# Nanobody recognition of the carrier domain of tyrocidine synthase 3

The target is the carrier domain of tyrocidine synthase 3 from Brevibacillus parabrevis.

Target sequence: APRNEWEAKLAAIWESVLGVEPIGVHDHFFELGGHSLKAMHVISLLQRSFQVDVPLKVLFESPTIAGLAPLVAAAR

Starting nanobody, numbered sequentially along the chain: EVQLVESGGGLVQAGGSLGLSCSASGLTFSLYMMGWYRQAPGKQREFVARIFEPEIINYADTVKGRFTISRDNAKNTVYLQMNSLKPEDTAVYYCSSRIFGRPAYWGQGTLVTVSS

Predicted complex (target, then binder):
């Protein structure tokens, strides 16, 4: 079972944007093939799908699902 | 226990349309990535489409623009609308469900035959 709903949601977004599966909770977005344009796409999907506004810099500063999930949960 | 049941398969003329559905039970549906795969005789199973949210969808290049995946979380059901069908779309279509951190579940499949 997922550890929380936000990890599942972020994993789905990352898989869609990066085109990779599976993704581990400690996998680094930019090591999986992420870059600035894909990061902007992640932020856009968070807004469009879940109405959560997350600054782009947060993904650069916390580039794993484990690190990002609690920050996204707090931002809603 | 998770169960996936596909329906809607059948025989259709080339250029025609067909809608598939997959009913899921035994899971918290909204947390699962739902998908469709297909396997033609003598070929490996291949990805067709997947959906998590209306904005979080992927398609195989071979079906883009012709197939549409959607889901209804209230009915625990995922759909695949197949338009402009070609004989090469003939396959057994399998529903899949996957949640982060666990292996996928699969349905038993539904046969789609596209005659030329």
């Amino acid at each position: 079972a997922p550890r929380n709903e936000w990890e599942a949601k972020l994993a789905a977004i990352w898989e869609s944007v990066l085109g990779v599966e599976p993704i581990g909770v400690h996998d680094h977005f930019f090591e999986l093939g992420g870059h600035s344009l894909k990061a902007m796409h992640v932020i856009s999907l968070l807004q469009r799908s879940f109405q959560v506004d997350v600054p782009l810099k947060v993904l650069f500063e916390s580039p794993t699902i484990a690190g990002l999930a609690p920050l996204v949960a707090a931002a809603r | 226990e998770v169960q996936l049941v596909e329906s809607g398969g059948g025989l259709v003329q080339a250029g025609g349309s067909l809608g598939l559905s997959c009913s899921a039970s035994g899971l918290t549906f909204s947390l699962y990535m739902m998908g469709w795969y297909r396997q033609a005789p003598g070929k490996q199973r291949e990805f067709v489409a997947r959906i998590f949210e209306p904005e979080i969808i992927n398609y195989a290049d071979t079906v883009k623009g012709r197939f549409t995946i959607s889901r209804d979380n209230a009915k625990n059901t995922v759909y695949l609308q197949m338009n402009s069908l070609k004989p090469e779309d003939t396959a057994v279509y399998y529903c899949s469900s996957r949640i982060f951190g666990r292996p996928a579940y699969w349905g038993q499949g539904t046969l789609v035959t596209v005659s030329s």

Every structure and binding outcome here comes from prediction, and none from measurement.

## Isoleucine 56 to leucine

If the binder undergoes the substitution of isoleucine 56 to leucine, its complex with the target is predicted to form far less readily. Ile56, in CDR2, rests against the target's helical Ala12, Ile13 and Phe50, whereas the leucine variant has no reliable bound structure. The two side chains are equally large but branch at different carbons, which suggests that this nonpolar patch is sensitive to shape. The starting design remains the current lead.

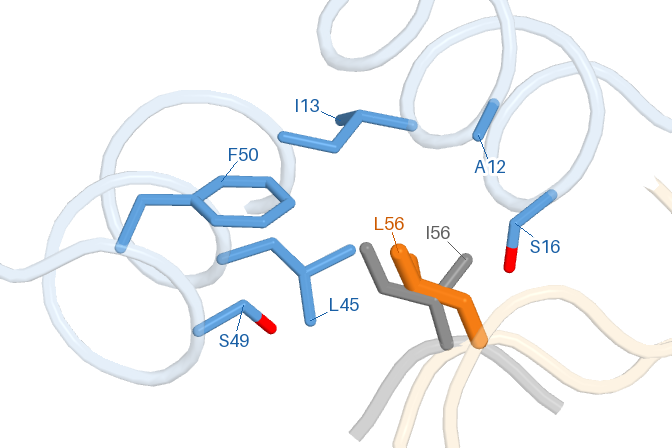
Isoleucine 56 to leucine near target Ala12, Ile13 and Phe50, with the old side chain gray, the new one orange and target residues blue. These views use one predicted model apiece and draw its polar contacts as dashes; the description keeps to bonds found in a majority of the models.

## Leucine 31 to tyrosine, phenylalanine 52 to lysine

This variant is built from the current lead by changing leucine 31 to tyrosine and phenylalanine 52 to lysine. It is predicted to be much the weaker binder, with no dependable placement on the target. In the lead, Leu31 of CDR1 touches target Glu5, and Phe52 of CDR2 lies against target Lys9, Ala12 and Phe50. Lysine would replace a nonpolar ring with a positive charge beside Lys9, but the tyrosine could also contribute. Neither is kept.

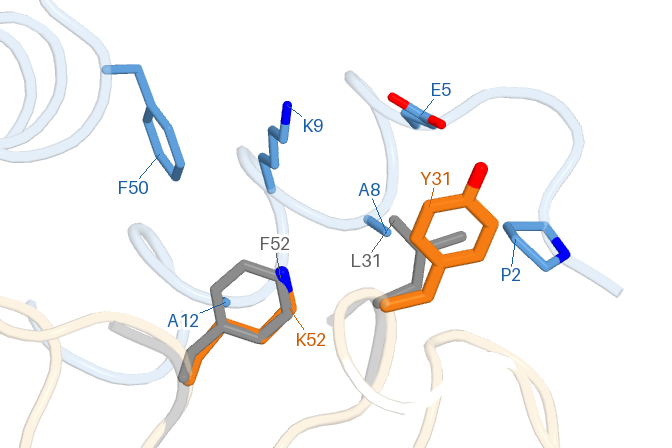
Leucine 31 to tyrosine and phenylalanine 52 to lysine, overlaid on the earlier design's pose, with target Glu5, Lys9, Ala12 and Phe50.

## Phenylalanine 52 to methionine

When phenylalanine 52 to methionine is modeled, the complex is greatly destabilized. The contacts with target Lys9, Ala12 and Phe50 give way to an uncertain binding geometry. Methionine is hydrophobic but flexible, so the site probably needs the flat, rigid face of a ring. Phe52 stays.

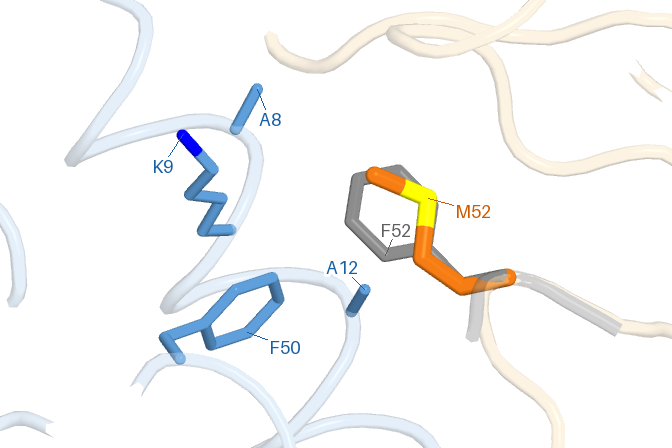
Phenylalanine 52 to methionine, with target Ala8, Lys9, Ala12 and Phe50.

## Leucine 31 to glycine, phenylalanine 100 to methionine

The model indicates that leucine 31 to glycine, together with phenylalanine 100 to methionine, severely weakens the interface. No credible complex emerges. Glycine removes the side chain that meets target Glu5. Methionine replaces the CDR3 ring that sits among the target's helical Glu7, Ala11 and Ile65 and its loop residues Ile23, Gly24 and Val25. This variant alone cannot apportion the loss, and the lead is unchanged.

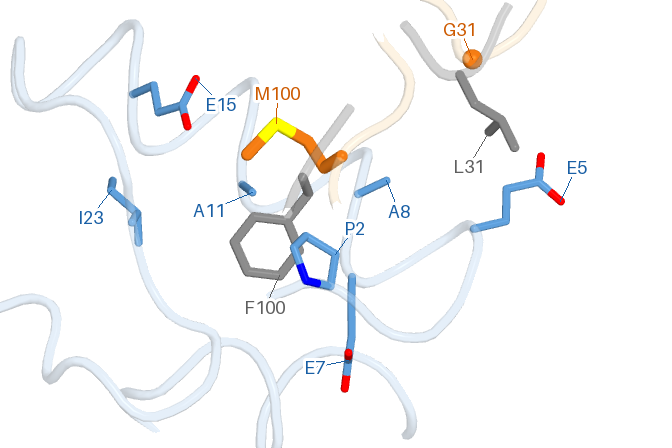
Leucine 31 to glycine and phenylalanine 100 to methionine, with target Glu5, Glu7, Ala11 and Ile23.

## Glutamate 55 to phenylalanine, asparagine 58 to glutamine

Changing glutamate 55 to phenylalanine and asparagine 58 to glutamine sharply reduces predicted binding, leaving the binder's position unresolved. In the lead's CDR2, Glu55 lies against target Arg48 and hydrogen bonds to Ser49, while Asn58 touches target Ser16. Phenylalanine cannot make that hydrogen bond, and glutamine extends the amide by a carbon. Either might upset the fit, and both are discarded.

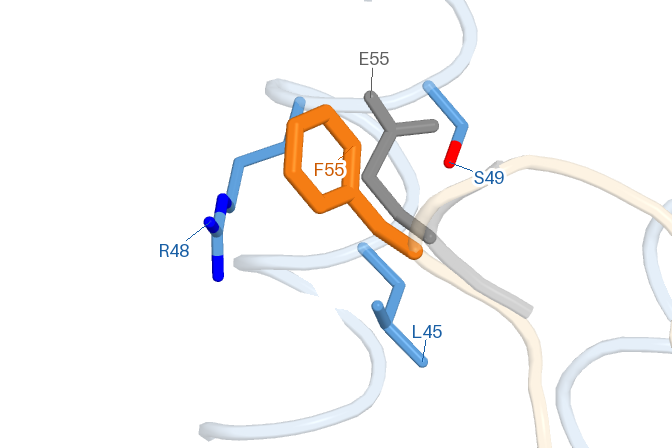
Glutamate 55 to phenylalanine, with target Leu45, Arg48 and Ser49.

## Phenylalanine 52 to isoleucine

If the binder undergoes the substitution of phenylalanine 52 to isoleucine, the complex is expected to form far less readily. Again no trustworthy arrangement replaces the ring's contacts with target Lys9, Ala12 and Phe50. A branched aliphatic group evidently serves no better than a flexible one, supporting the inference that hydrophobicity is not enough here. The lead keeps Phe52.

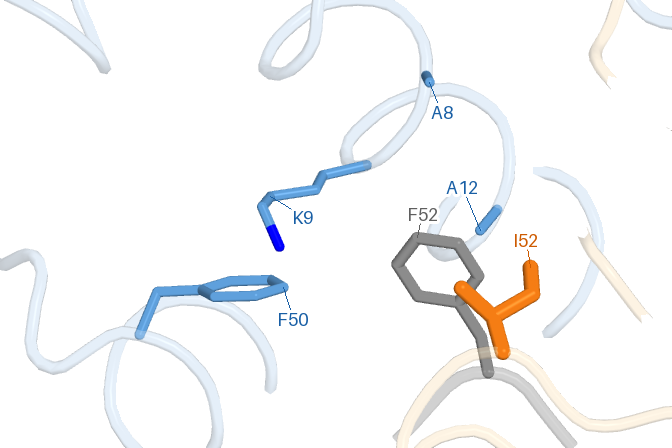
Phenylalanine 52 to isoleucine, with target Ala8, Lys9, Ala12 and Phe50.

## Glutamate 53 to aspartate

The glutamate 53 to aspartate variant, built from the current lead, is predicted to bind about equally well. Glu53 of CDR2 leans on target Ser49 and Phe50; the shorter aspartate gives up this packing and hydrogen bonds to Ser49. Meanwhile, binder Glu55 trades its own hydrogen bond to Ser49 for a salt bridge with target Arg48. These exchanges appear to cancel, and the substitution is not adopted.

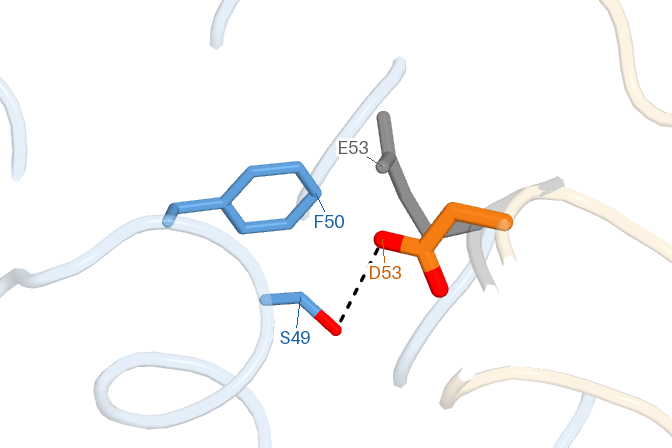
Glutamate 53 to aspartate, with target Ser49 and Phe50.

## Leucine 31 to phenylalanine

When leucine 31 to phenylalanine is modeled, the complex is destabilized. Leucine's contact with target Glu5 has no clear counterpart, because the variant cannot be placed with confidence. The ring may be too bulky for this spot, although the contacts do not establish a cause. Leu31 is retained.

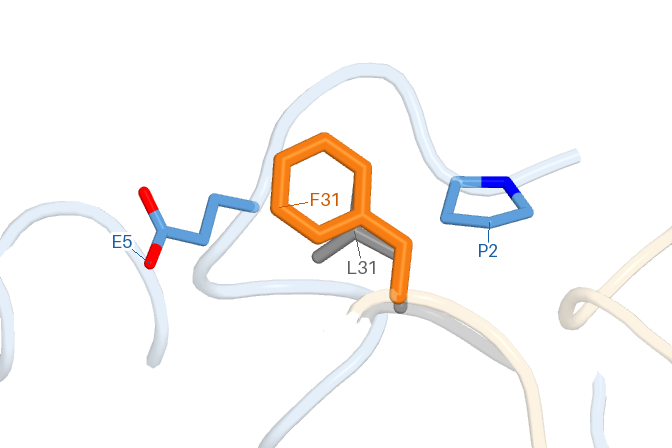
Leucine 31 to phenylalanine, with target Pro2 and Glu5.

## Phenylalanine 100 to methionine

The model indicates that phenylalanine 100 to methionine strengthens the interface. Met100 preserves the contacts with target Glu7, Ala11, Ile23 and Val25, loses Gly24 and Ile65, and reaches Pro2. Its neighbor in the binder, Ile99, now also touches target Ala8. A pliable nonpolar chain may settle between helix and loop more comfortably than a ring. This variant becomes the current lead, and it points to glycine 31 as the likely liability when the two substitutions are paired.

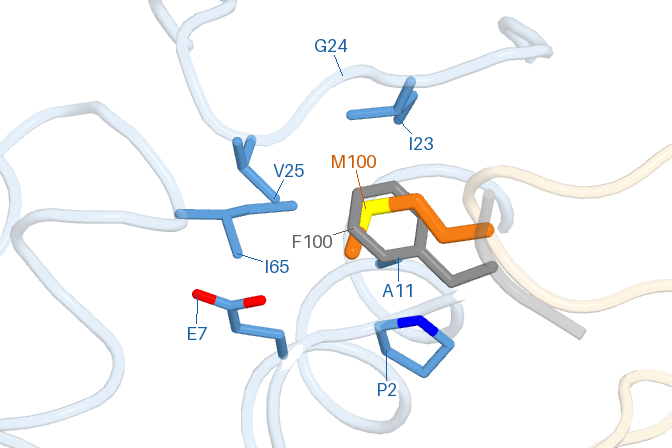
Phenylalanine 100 to methionine, with target Pro2, Glu7, Ala11, Ile23, Gly24, Val25 and Ile65.

## Arginine 50 to lysine, arginine 102 to glutamate

Changing arginine 50 to lysine and arginine 102 to glutamate boosts predicted binding. In CDR2, Arg50 forms a salt bridge with the target's loop residue Glu21; Lys50 instead lies along the helical Glu15 and pairs with its charge. In CDR3, Arg102 touches target Ala1, whereas Glu102 finds no consistent partner, and Met100 loses touch with target Glu7. The relocated salt bridge is a plausible benefit, but neither substitution is tested alone. Both enter the current lead.

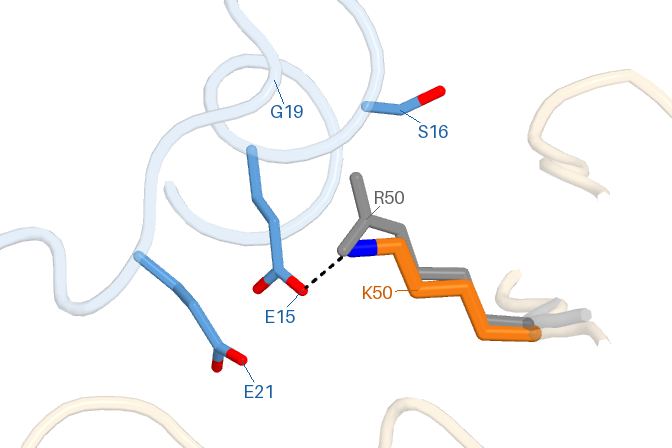
Arginine 50 to lysine, with target Glu15, Ser16 and Glu21.

## Glutamate 53 to threonine

If the binder undergoes the substitution of glutamate 53 to threonine, the complex is predicted to form more readily. Thr53 maintains the packing against target Ser49 and Phe50 and adds a hydrogen bond to Ser49, although binder Met33 loses a contact with target Glu15. With a hydroxyl and a methyl group on one short side chain, threonine seems suited to a spot where polar and aromatic residues meet. It is carried forward in the current lead.

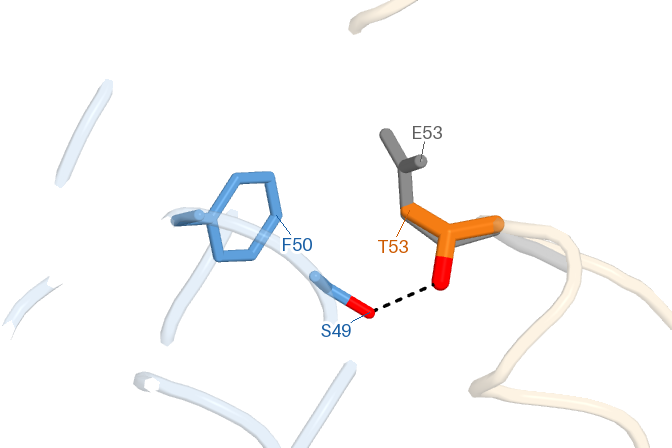
Glutamate 53 to threonine, with target Ser49 and Phe50.

## Threonine 53 to tryptophan

The threonine 53 to tryptophan variant, built from the current lead, is predicted to be much the weaker binder. Trp53 still touches target Ser49 and Phe50, but its hydrogen bond goes to the backbone of Ser49. Binder Lys50 stops packing against target Glu15 and gains a salt bridge with Glu21. These modest shifts do not account for so large a loss, though the bulky indole may strain the fit. Thr53 stays.

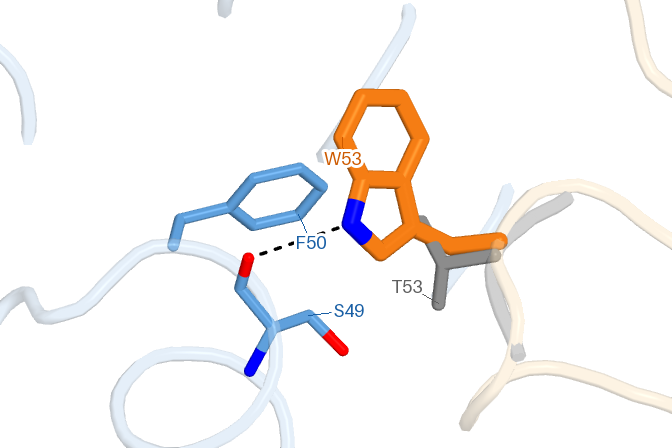
Threonine 53 to tryptophan, with target Ser49 and Phe50.

## Phenylalanine 52 to serine, methionine 100 to arginine

When phenylalanine 52 to serine and methionine 100 to arginine are modeled together, the complex is greatly destabilized and has no well-defined geometry. Serine is too small to cover target Lys9, Ala12 and Phe50. Arginine brings a charge to the largely nonpolar site where Met100 now meets target Glu7, Ala11, Ile23, Val25 and Ile65. Either change could be responsible, and neither is kept.

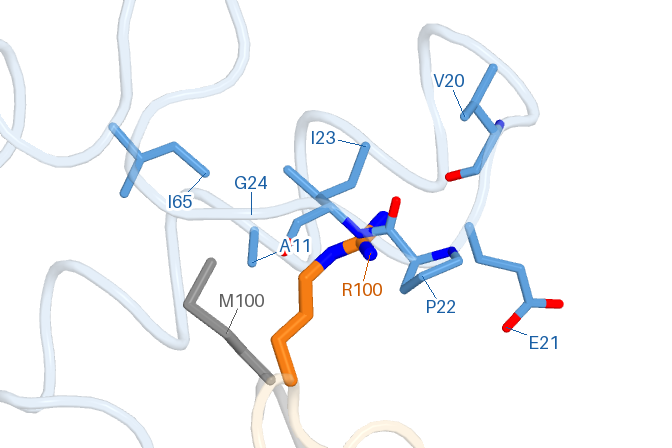
Methionine 100 to arginine, overlaid on the earlier design's pose, with target Ala11, Ile23, Gly24 and Ile65.

## Phenylalanine 52 to threonine, arginine 98 to tyrosine

The model indicates that phenylalanine 52 to threonine, combined with arginine 98 to tyrosine, severely weakens the interface. No convincing complex is found. Besides losing the ring beside target Phe50, the variant removes the CDR3 charge that bridges target Glu15 and Glu21, which neutral tyrosine cannot supply. The two effects cannot be separated, and the lead stands.

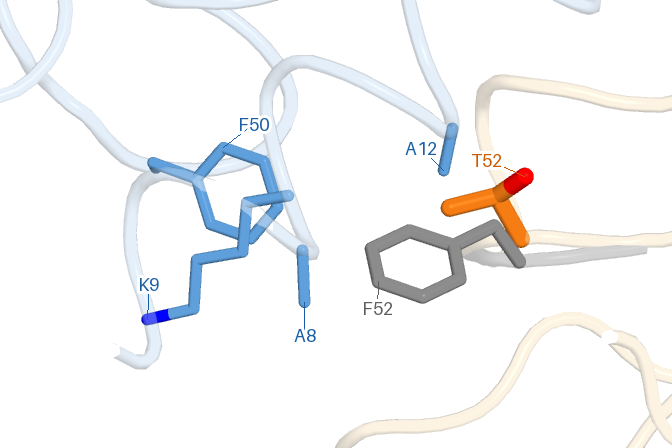
Phenylalanine 52 to threonine, overlaid on the earlier design's pose, with target Ala8, Lys9, Ala12 and Phe50.

## Phenylalanine 52 to aspartate, threonine 53 to arginine

Changing phenylalanine 52 to aspartate and threonine 53 to arginine sharply reduces predicted binding and leaves the docking uncertain. Aspartate might pair with target Lys9, but it would place a charge against Ala12 and Phe50. Arginine puts a long, charged chain where threonine fits against target Ser49 and Phe50. Their separate costs are unknown, and both are rejected.

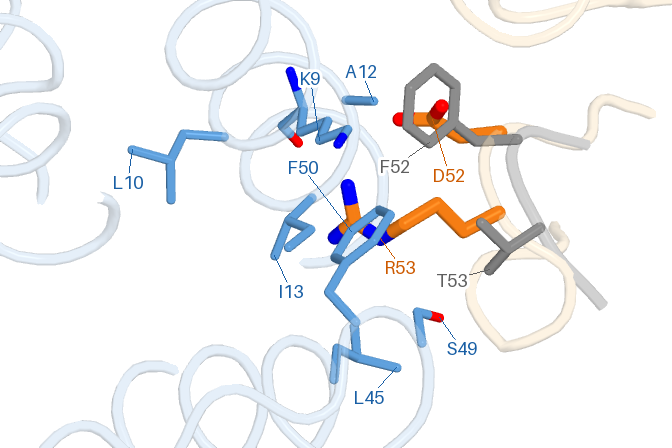
Phenylalanine 52 to aspartate and threonine 53 to arginine, overlaid on the earlier design's pose, with target Lys9, Ala12, Ser49 and Phe50.

## Threonine 53 to asparagine

If the binder undergoes the substitution of threonine 53 to asparagine, the complex is expected to form less readily. Asn53 hydrogen bonds to target Ser49 but no longer packs against it or Phe50. Binder Lys50 loses its hold on target Glu15, and Glu55 its hydrogen bond to Ser49. Binder Tyr37 gains a hydrogen bond to target Glu21, and Arg98 gains packing there, apparently without compensating. As with aspartate, a hydrogen bond alone seems to offer less than threonine does, so Thr53 remains.

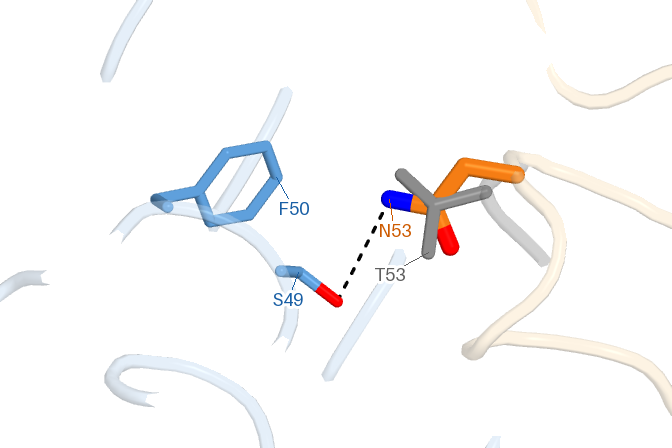
Threonine 53 to asparagine, with target Ser49 and Phe50.

## What the target asks of a binder

The best design overall carries Lys50, Thr53, Met100 and Glu102. Its interface is modeled with confidence, and its predicted binding is far better than that of the starting nanobody.

Final sequence: EVQLVESGGGLVQAGGSLGLSCSASGLTFSLYMMGWYRQAPGKQREFVAKIFTPEIINYADTVKGRFTISRDNAKNTVYLQMNSLKPEDTAVYYCSSRIMGEPAYWGQGTLVTVSS

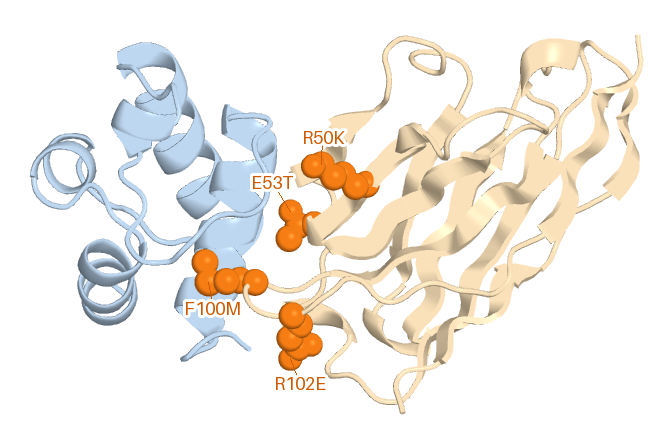
The final complex, with the target pale blue, the binder pale orange and side chains that differ from the start as orange spheres.

The predictions favor closely fitted nonpolar side chains at the binder's main packing positions. Phe52 covers target Lys9, Ala12 and Phe50, and every variant lacking it fares far worse. Ile56, which finally rests on target Ile13 and Leu45, is preferred to leucine, and Leu31 suits the spot beside target Glu5. At position 100, flexible methionine is preferred to phenylalanine in the site around target Ala11, Ile23 and Val25.

The favored designs also hold positive charges, Lys50 and Arg98, against the acidic patch of target Glu15 and Glu21. Glu55 hydrogen bonds to target Ser49, and Asn58 to target Ser16, although none of these charged or polar residues is tested alone. Position 53 does best with a compact side chain that both hydrogen bonds to target Ser49 and packs against Phe50.

The predictions argue against removing the ring at 52, changing the branching at 56, putting phenylalanine or glycine at 31, and replacing Thr53 with a bulky residue or one that offers only a hydrogen bond.